Fitting an antibody Fv to a response regulator domain

The chemical problem at this site is that exposed hydrophobic side chains lie among many glutamates, across helices, loops and a β-strand. A binder has to cover the nonpolar patches without burying charges that lack a partner. The target is a response regulatory domain-containing protein from Candidatus Magasanikbacteria.

Target sequence: MPAAKKKILIVEDDVFSLRLYSSRFTQEGFDVIETPEGNVVMRLAEQNKPDIFIVDIMLQDGNGFEIIKDIRADAAFKKTPIVILSNLGQERDIEEGLHLGANEYFVKSNTRLQEIVDTVKRLVE

Starting Fv: VH: EVQLVQSGAEVKKPGESLRISCKGSGYISTAYFLSWVRQMPGKGLEWMGRILISFSLKNYSPSFQGHVTLSADKSISTAYLQWSSLKASDTAIYYCARERFSPYMDDDSWGQGTLVTVSS VL: DIQMTQSPSSLSASVGDRVTITCRASQSISENLNWYQQKPGKAPKLLIYAGDDLMSGVPSRFSGRLSGTDFTLTISSLQPEDFATYYCQQKHRFGQTFGQGTKVEIK

The predicted pose of the binder on its target:
């Protein structure tokens, strides 16, 4: 009996980055739900029941910190892993994201894609 | 399971420096805060401060600001608590504790404690 | 600064008794409160996090309740291994503070 694929929801408004991450996680065996729009994240989460979120903080239609708050306010996702993947690397931003309930914070310019993949796999095991 | 192993007991004199350590096993996530907690003989628990190991971000309790220094070496999964000049009032057991920043995902892992005795 | 007022400071009880320990925060901390058990010579052990969430492996006789800034730890039927000192801890993002502790002694 084949194991069900883990579902990952990726919110990222940069088309190149979104394609890169989505393609890589598909290759790693995930069912990928992707969106460039922060305002649809909770609807997509309810519809798909992702096992993990990747959230960019800097979004054209909003603020990734608000997305994290919304995820954590939903009882269905109280313990669902959230990984931040963002260009924001200031101490205040890192502390805020972790305080709001993110499990990991990666600064894009300082982080290799393989490290992100390894972390996501560990978090959904 | 993450285990925290602290360095051994220390007997020191006032004015001496000291660094004690707390080594974690396993992966150190970017959300890995390590707190230090003091317990003076016969007294309760006192939070001293914390360090976010992956970013070396530190927060100190006002009572300990300037008296101790927190540091870490991510490459060996080790955090440190350091005094430049010990006082007799520093006699206590010192615990390290791993915790996540988020209250919804708190993991509890405590070191065994390090007894520091400072006497003239 | 958030102050935690824990009461009582000590109590005597018999096996089978219902025990309640209270902590009050000086301001809102939402659900950001932990309860710890500490036995002599041992590190503290987390029992309850987020005000009322029981840690895995902690017996169901332990429970937490919160209402506004008032938090309670209840042991519904005290067992011999429950004689210990209990601490609340607030973990609100502006700092962390322990209550002064409650020593639960055998009567």
């Amino acid at each position: 009996m084949p194991a069900a694929k883990k579902k990952i929801l990726i919110v990222e408004d940069d088309v190149f980055s979104l394609r890169l991450y989505s393609s890589r996680f598909t290759q790693e065996g995930f069912d990928v739900i992707e969106t460039p729009e922060g305002n649809v994240v909770m609807r997509l989460a309810e519809q798909n029941k992702p096992d993990i979120f990747i959230v960019d903080i800097m979004l054209q239609d909003g603020n990734g910190f608000e997305i994290i708050k919304d995820i954590r306010a939903d009882a269905a996702f109280k313990k669902t892993p959230i990984v931040i993947l963002s260009n924001l690397g200031q101490e205040r931003d890192i502390e805020e994201g972790l305080h709001l309930g993110a499990n990991e914070y990666f600064v894009k310019s300082n982080t290799r894609l393989q490290e992100i993949v390894d972390t996501v796999k560990r978090l959904v095991e | 399971e993450v285990q925290l192993v602290q360095s051994g007991a220390e007997v020191k004199k006032p004015g001496e420096s000291l660094r004690i350590s707390c080594k974690g096993s396993g992966y150190i996530s970017t959300a890995y805060f390590l707190s230090w907690v003091r317990q003076m003989p016969g007294k309760g628990l006192e939070w001293m401060g914390r360090i976010l190991i992956s970013f070396s971000l530190k927060n100190y309790s006002p009572s300990f600001q300037g008296h101790v220094t927190l540091s870490a070496d991510k490459s060996i999964s080790t955090a440190y608590l350091q005094w430049s000049s010990l006082k007799a009032s520093d006699t206590a057991i010192y615990y390290c504790a791993r915790e996540r920043f988020s209250p919804y995902m708190d993991d509890d892992s405590w070191g065994q404690g390090t007894l520091v005795t400072v006497s003239s | 600064d958030i102050q935690m007022t824990q009461s009582p400071s000590s109590l005597s009880a018999s096996v089978g008794d219902r025990v309640t320990i209270t902590c009050r925060a000086s301001q809102s901390i939402s659900e950001n409160l932990n309860w710890y058990q500490q036995k002599p010579g041992k590190a503290p052990k987390l029992l309850i996090y987020a005000g009322d969430d029981l840690m895995s492996g902690v017996p169901s006789r332990f429970s937490g309740r919160l209402s506004g800034t008032d938090f309670t730890l209840t042991i519904s039927s005290l067992q011999p291994e429950d004689f210990a000192t209990y601490y609340c801890q607030q973990k609100h993002r502006f700092g962390q503070t322990f209550g002064q502790g409650t020593k639960v002694e055998i009567k």

All structures and effects on binding here are computed, and none has been tested by experiment. Binder residues carry H: or L: for the heavy or light chain, numbered sequentially along each, while target residues have no prefix. Each step edits the template, meaning the best design so far, and is compared with it.

1. The first edit is H:phenylalanine 55 to aspartate, in CDR-H2, where the ring rests on Ile94 of a target helix. Predicted affinity after the edit is greatly reduced, and the template stays. The variant has no reliable pose, but the likely trouble is a carboxylate placed against a hydrophobic side chain on an already acidic helix.

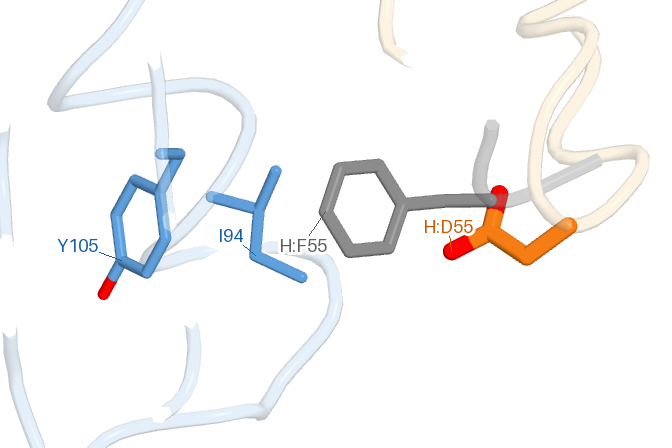
H:Phe55 to aspartate, laid onto the earlier pose near Ile94 and Tyr105, with the old side chain gray, the new one orange and target residues blue. Each close-up shows one of several predicted models, with close polar atoms joined by dashes; the text follows the consensus of the predictions, so the two can differ.

2. Two CDR-H3 edits come together: H:phenylalanine 101 to asparagine and H:methionine 105 to aspartate. The phenylalanine lies against Leu98 and His99, and the methionine against Asn103. This variant is predicted to bind more weakly, so it is dropped. Its position on the target is uncertain. Giving up both nonpolar side chains may cost too much packing, though neither edit can be blamed alone.

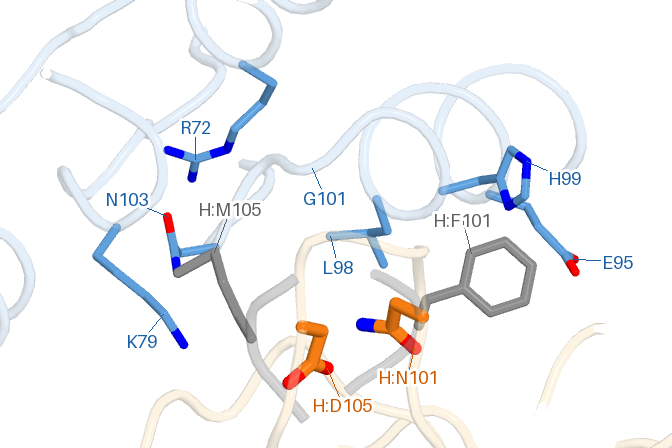
H:Phe101 to asparagine and H:Met105 to aspartate, with target residues including Leu98, His99 and Asn103.

3. This step changes H:serine 29 to valine in CDR-H1, where the serine only grazes Asn103 and Glu104. The variant's modelled grip is far looser than before, and the template is kept. No dependable pose emerges. I suspect that a branched, nonpolar side chain suits this polar spot poorly, or disturbs the loop beside H:Thr30, which hydrogen-bonds to the target's strand.

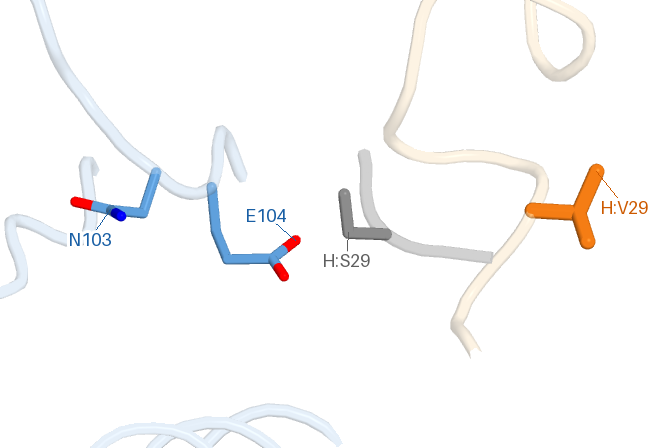
H:Ser29 to valine, laid onto the earlier pose beside Asn103 and Glu104.

4. In CDR-H2, H:leucine 57 to isoleucine alters a residue that leans on Glu91 and Glu95. I'd call this a predicted winner, and it becomes the template. The isoleucine keeps those contacts and adds Ile94, while H:Phe33 now packs against Leu98. Moving the branch closer to the backbone seems to fit the helix surface better, with no change in size or polarity.

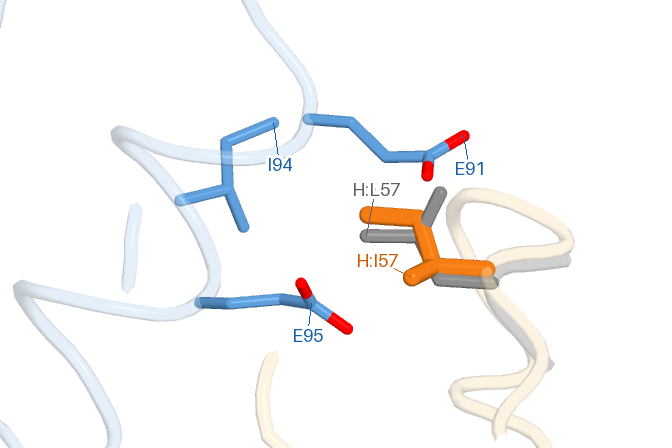
H:Leu57 to isoleucine, with Glu91, Ile94 and Glu95.

5. The edit is L:isoleucine 29 to leucine, at a CDR-L1 position with no lasting target contact. Computed affinity is essentially unchanged, and the edit is not carried forward. The leucine also stays clear of the target, which probably explains the indifference. H:Tyr27 loses its hydrogen bond to Thr119, at no evident cost.

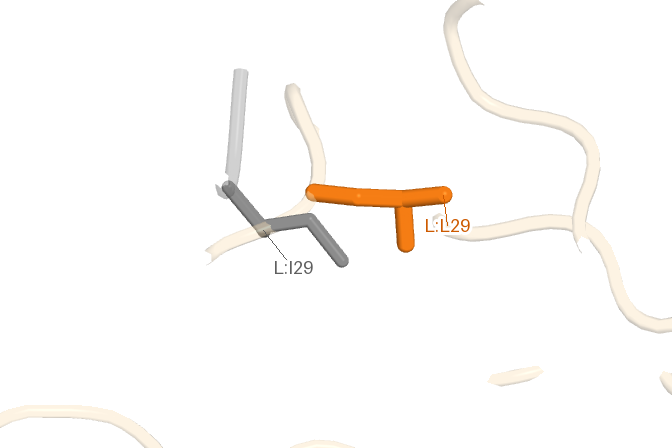
L:Ile29 to leucine, with no target residue close enough to be drawn.

6. This step pairs H:serine 29 to tyrosine with L:arginine 93 to proline. In this template the serine brushes Glu104, and the CDR-L3 arginine brushes Glu96 and His99. The variant is expected to show much weaker binding, and it is set aside. It cannot be placed with confidence. Tyrosine may crowd CDR-H1, while proline removes a positive charge near Glu96 and constrains the backbone, but these effects are not separated here.

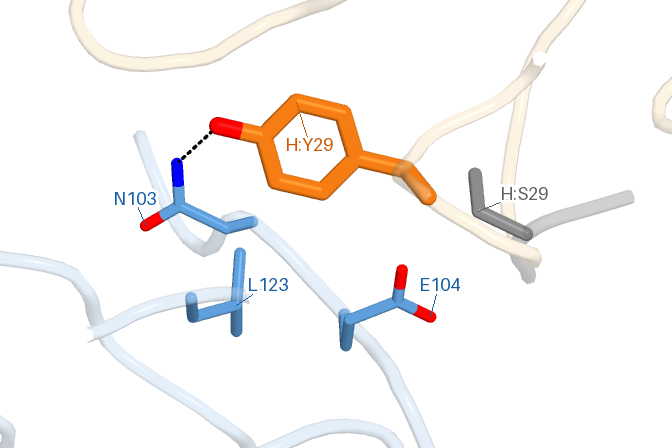
H:Ser29 to tyrosine, with Asn103, Glu104 and Leu123.

7. Here H:alanine 31 to serine accompanies H:phenylalanine 101 to asparagine. The alanine sits lightly against Leu98, Asn103 and Glu104, and the phenylalanine covers Glu95, Leu98 and His99. The predicted grip is looser, so the template stands. H:Ser31 hydrogen-bonds to Glu104 and the Tyr105 backbone, and H:Asn101 to the Ala102 backbone, with both touching Leu98. H:Ile28 and H:Phe55 gain contacts too. However, H:Thr30 loses its bond to Tyr105, and H:Tyr27 loses its bond to Thr119 and its packing on Arg122. The new interactions appear to displace established ones.

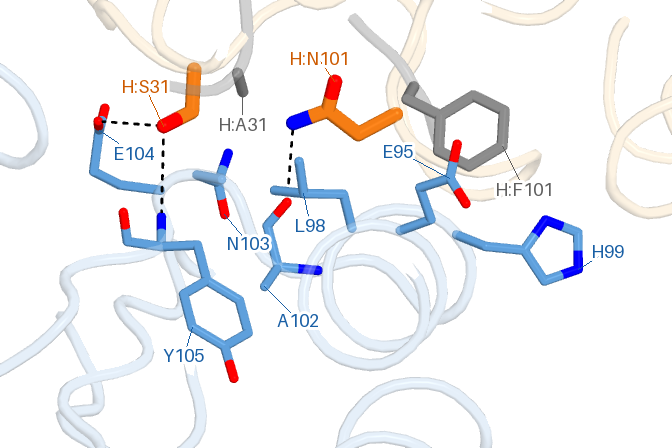
H:Ala31 to serine and H:Phe101 to asparagine, with target residues including Leu98, Ala102, Glu104 and Tyr105.

8. The edit is H:serine 54 to tyrosine, at a CDR-H2 position that makes no steady contact. I'd call this one a winner in the predictions, and it becomes the template. The tyrosine hydrogen-bonds to Glu115 on another helix. Its length probably bridges a gap that serine cannot, extending the interface without giving up existing contacts.

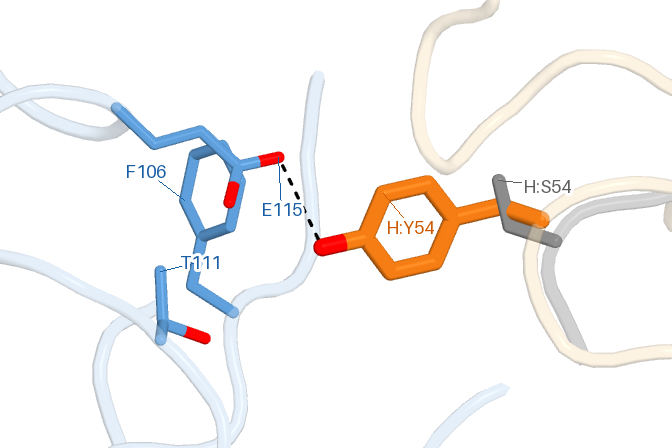
H:Ser54 to tyrosine, with Phe106, Thr111 and Glu115.

9. This step combines H:alanine 31 to phenylalanine with L:arginine 93 to lysine. The alanine now packs on Leu98, and the arginine forms a salt bridge with Glu96 and lies against His99. Predicted affinity is sharply reduced, and neither edit is kept. H:Phe31 touches Ile94, Leu98 and the stretch from Ala102 to Tyr105, but L:Lys93 has no stable contact. H:Tyr54 and H:Asn59 gain contacts, while H:Leu52 leaves Leu98, H:Ile57 leaves Ile94 and H:Phe101 leaves His99. The ring may wedge its neighbours off the helix, and the lost salt bridge could matter as well.

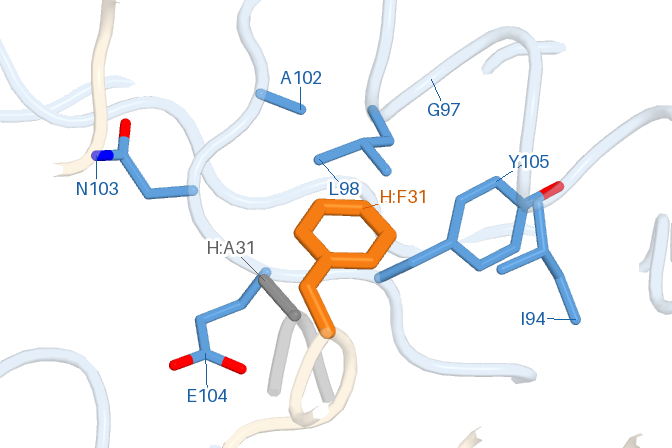
H:Ala31 to phenylalanine, with target residues including Ile94, Leu98, Glu104 and Tyr105.

10. With H:phenylalanine 55 to tyrosine, a hydroxyl is added to the ring that rests on Ile94. The variant is expected to bind on par with the template, which is retained. The tyrosine keeps Ile94, reaches Val107 and hydrogen-bonds to the Tyr105 backbone. That bond may only repay the cost of taking the hydroxyl out of water. Set beside step 1, this suggests that the ring's packing is what counts.

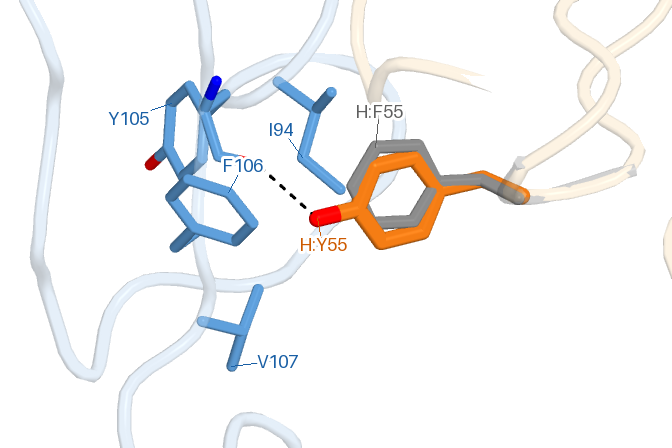
H:Phe55 to tyrosine, with Ile94, Tyr105, Phe106 and Val107.

11. Now H:serine 29 to tyrosine is made alone, replacing the serine that skims Glu104. The computed grip is looser than before, and the serine stays. The tyrosine packs on Glu104 and H:Phe55 gains Tyr105, so the contacts do not explain the decline. Since valine also fares poorly, the position seems to prefer a small polar residue.

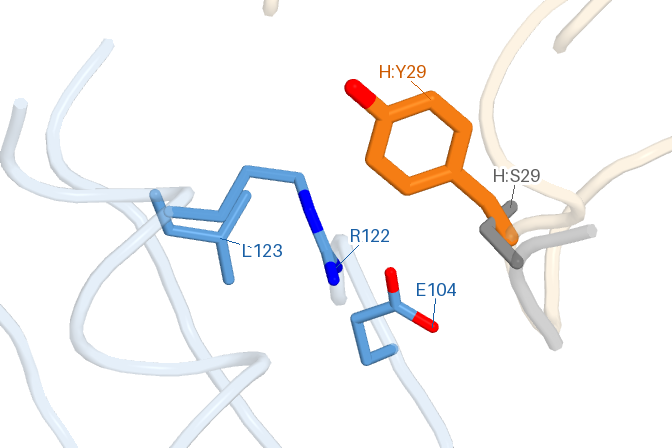
H:Ser29 to tyrosine, with Glu104, Arg122 and Leu123.

12. The edits are H:arginine 50 to alanine and H:phenylalanine 101 to asparagine. The CDR-H2 arginine forms a salt bridge with Glu95, and the phenylalanine packs on Leu98 and His99. I'd call the pair a predicted winner, and it becomes the template. H:Ala50 makes no steady contact, while H:Asn101 hydrogen-bonds through its backbone to His99. H:Ser29 gains a bond to Glu104 and H:Tyr104 reaches Leu100, although H:Phe33 leaves Leu98. Removing the bulky side chains may let the loops settle differently. The same asparagine is part of variants predicted to be weaker in steps 2 and 7, so the credit belongs to the combination.

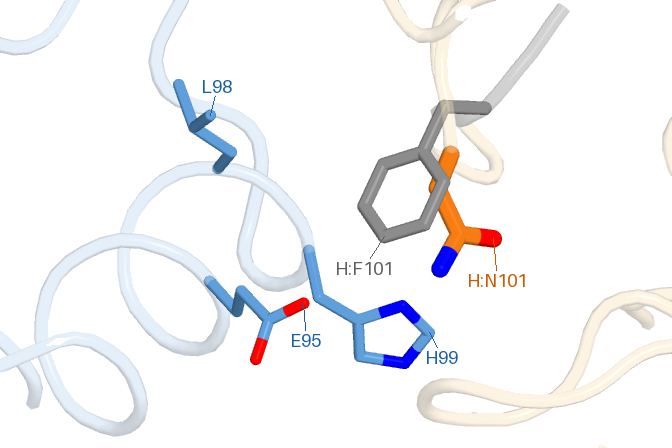
H:Phe101 to asparagine, with Glu95, Leu98 and His99.

13. This step joins H:tyrosine 27 to glutamine with L:asparagine 32 to glutamine. The tyrosine hydrogen-bonds to Thr119 and Arg122 and packs against the latter, while the asparagine just reaches His99. Modelled affinity is reduced, and both edits are discarded. H:Gln27 only grazes Arg122, and L:Gln32 has no persistent contact. Losing the ring against the arginine is the likelier cause, though it is not tested alone.

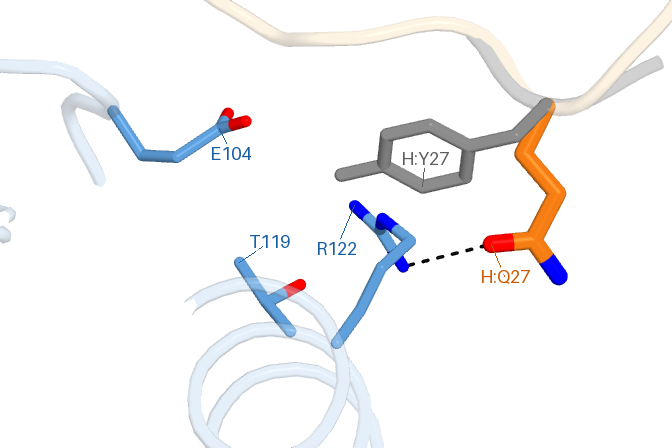
H:Tyr27 to glutamine, with Glu104, Thr119 and Arg122.

14. The edit is H:isoleucine 57 to tyrosine, where the isoleucine nestles against Glu91, Ile94 and Glu95. The variant is predicted to bind more weakly, so the isoleucine remains. The tyrosine keeps Glu91 and Ile94 and hydrogen-bonds to the Gly89 backbone, but it leaves Glu95, and H:Asn59 loses its bond to that glutamate. The long ring apparently fits this spot less well than a compact branched side chain.

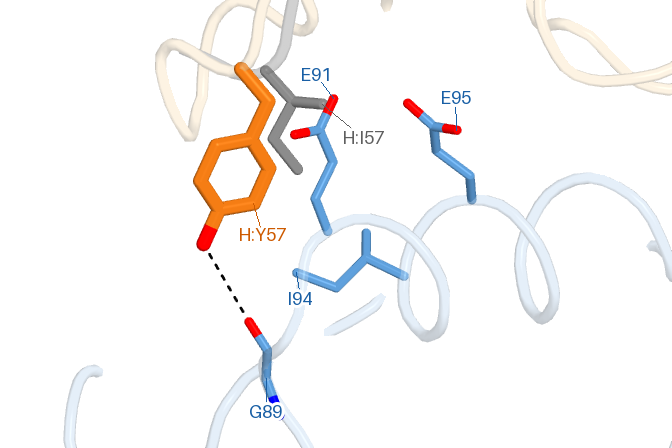
H:Ile57 to tyrosine, with Gly89, Glu91, Ile94 and Glu95.

The best design is the template from step 12, carrying H:Ala50, H:Tyr54, H:Ile57 and H:Asn101. It is predicted to bind far better than the starting Fv, with a confidently modelled interface.

Final Fv: VH: EVQLVQSGAEVKKPGESLRISCKGSGYISTAYFLSWVRQMPGKGLEWMGAILIYFSIKNYSPSFQGHVTLSADKSISTAYLQWSSLKASDTAIYYCARERNSPYMDDDSWGQGTLVTVSS VL: DIQMTQSPSSLSASVGDRVTITCRASQSISENLNWYQQKPGKAPKLLIYAGDDLMSGVPSRFSGRLSGTDFTLTISSLQPEDFATYYCQQKHRFGQTFGQGTKVEIK

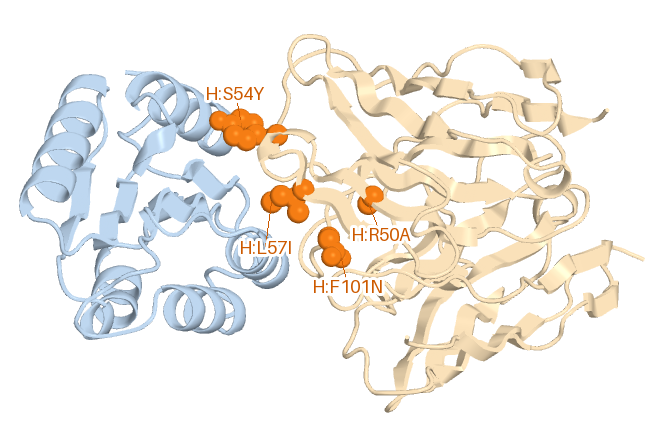
The whole final complex, with the target pale blue, the binder pale orange and the side chains that differ from the start as orange spheres.

On the helix bearing Ile94 and Leu98, the predictions favor nonpolar cover: an aromatic ring at H:55 and isoleucine at H:57, with H:Leu52 and a small H:Ala31 against Leu98. Along the strand they favor small hydroxyl residues, H:Ser29 and H:Thr30, bonding to Glu104 and the Tyr105 backbone. Tyrosines suit the outlying contacts, with H:Tyr54 at Glu115, H:Tyr27 at Thr119 and Arg122, and H:Tyr104 around Lys78 and Leu100. L:Arg93 looks worth keeping opposite Glu96, although it is only ever changed alongside another edit. The salt bridge to Glu95 appears dispensable when H:Ala50 comes with H:Asn101.

The predictions argue against a carboxylate facing Ile94, larger side chains at H:29, tyrosine at H:57 and, less certainly, replacing H:Ala31. They tend to favor new contacts that leave the CDR-H1 hydrogen bonds and most of the helix packing in place.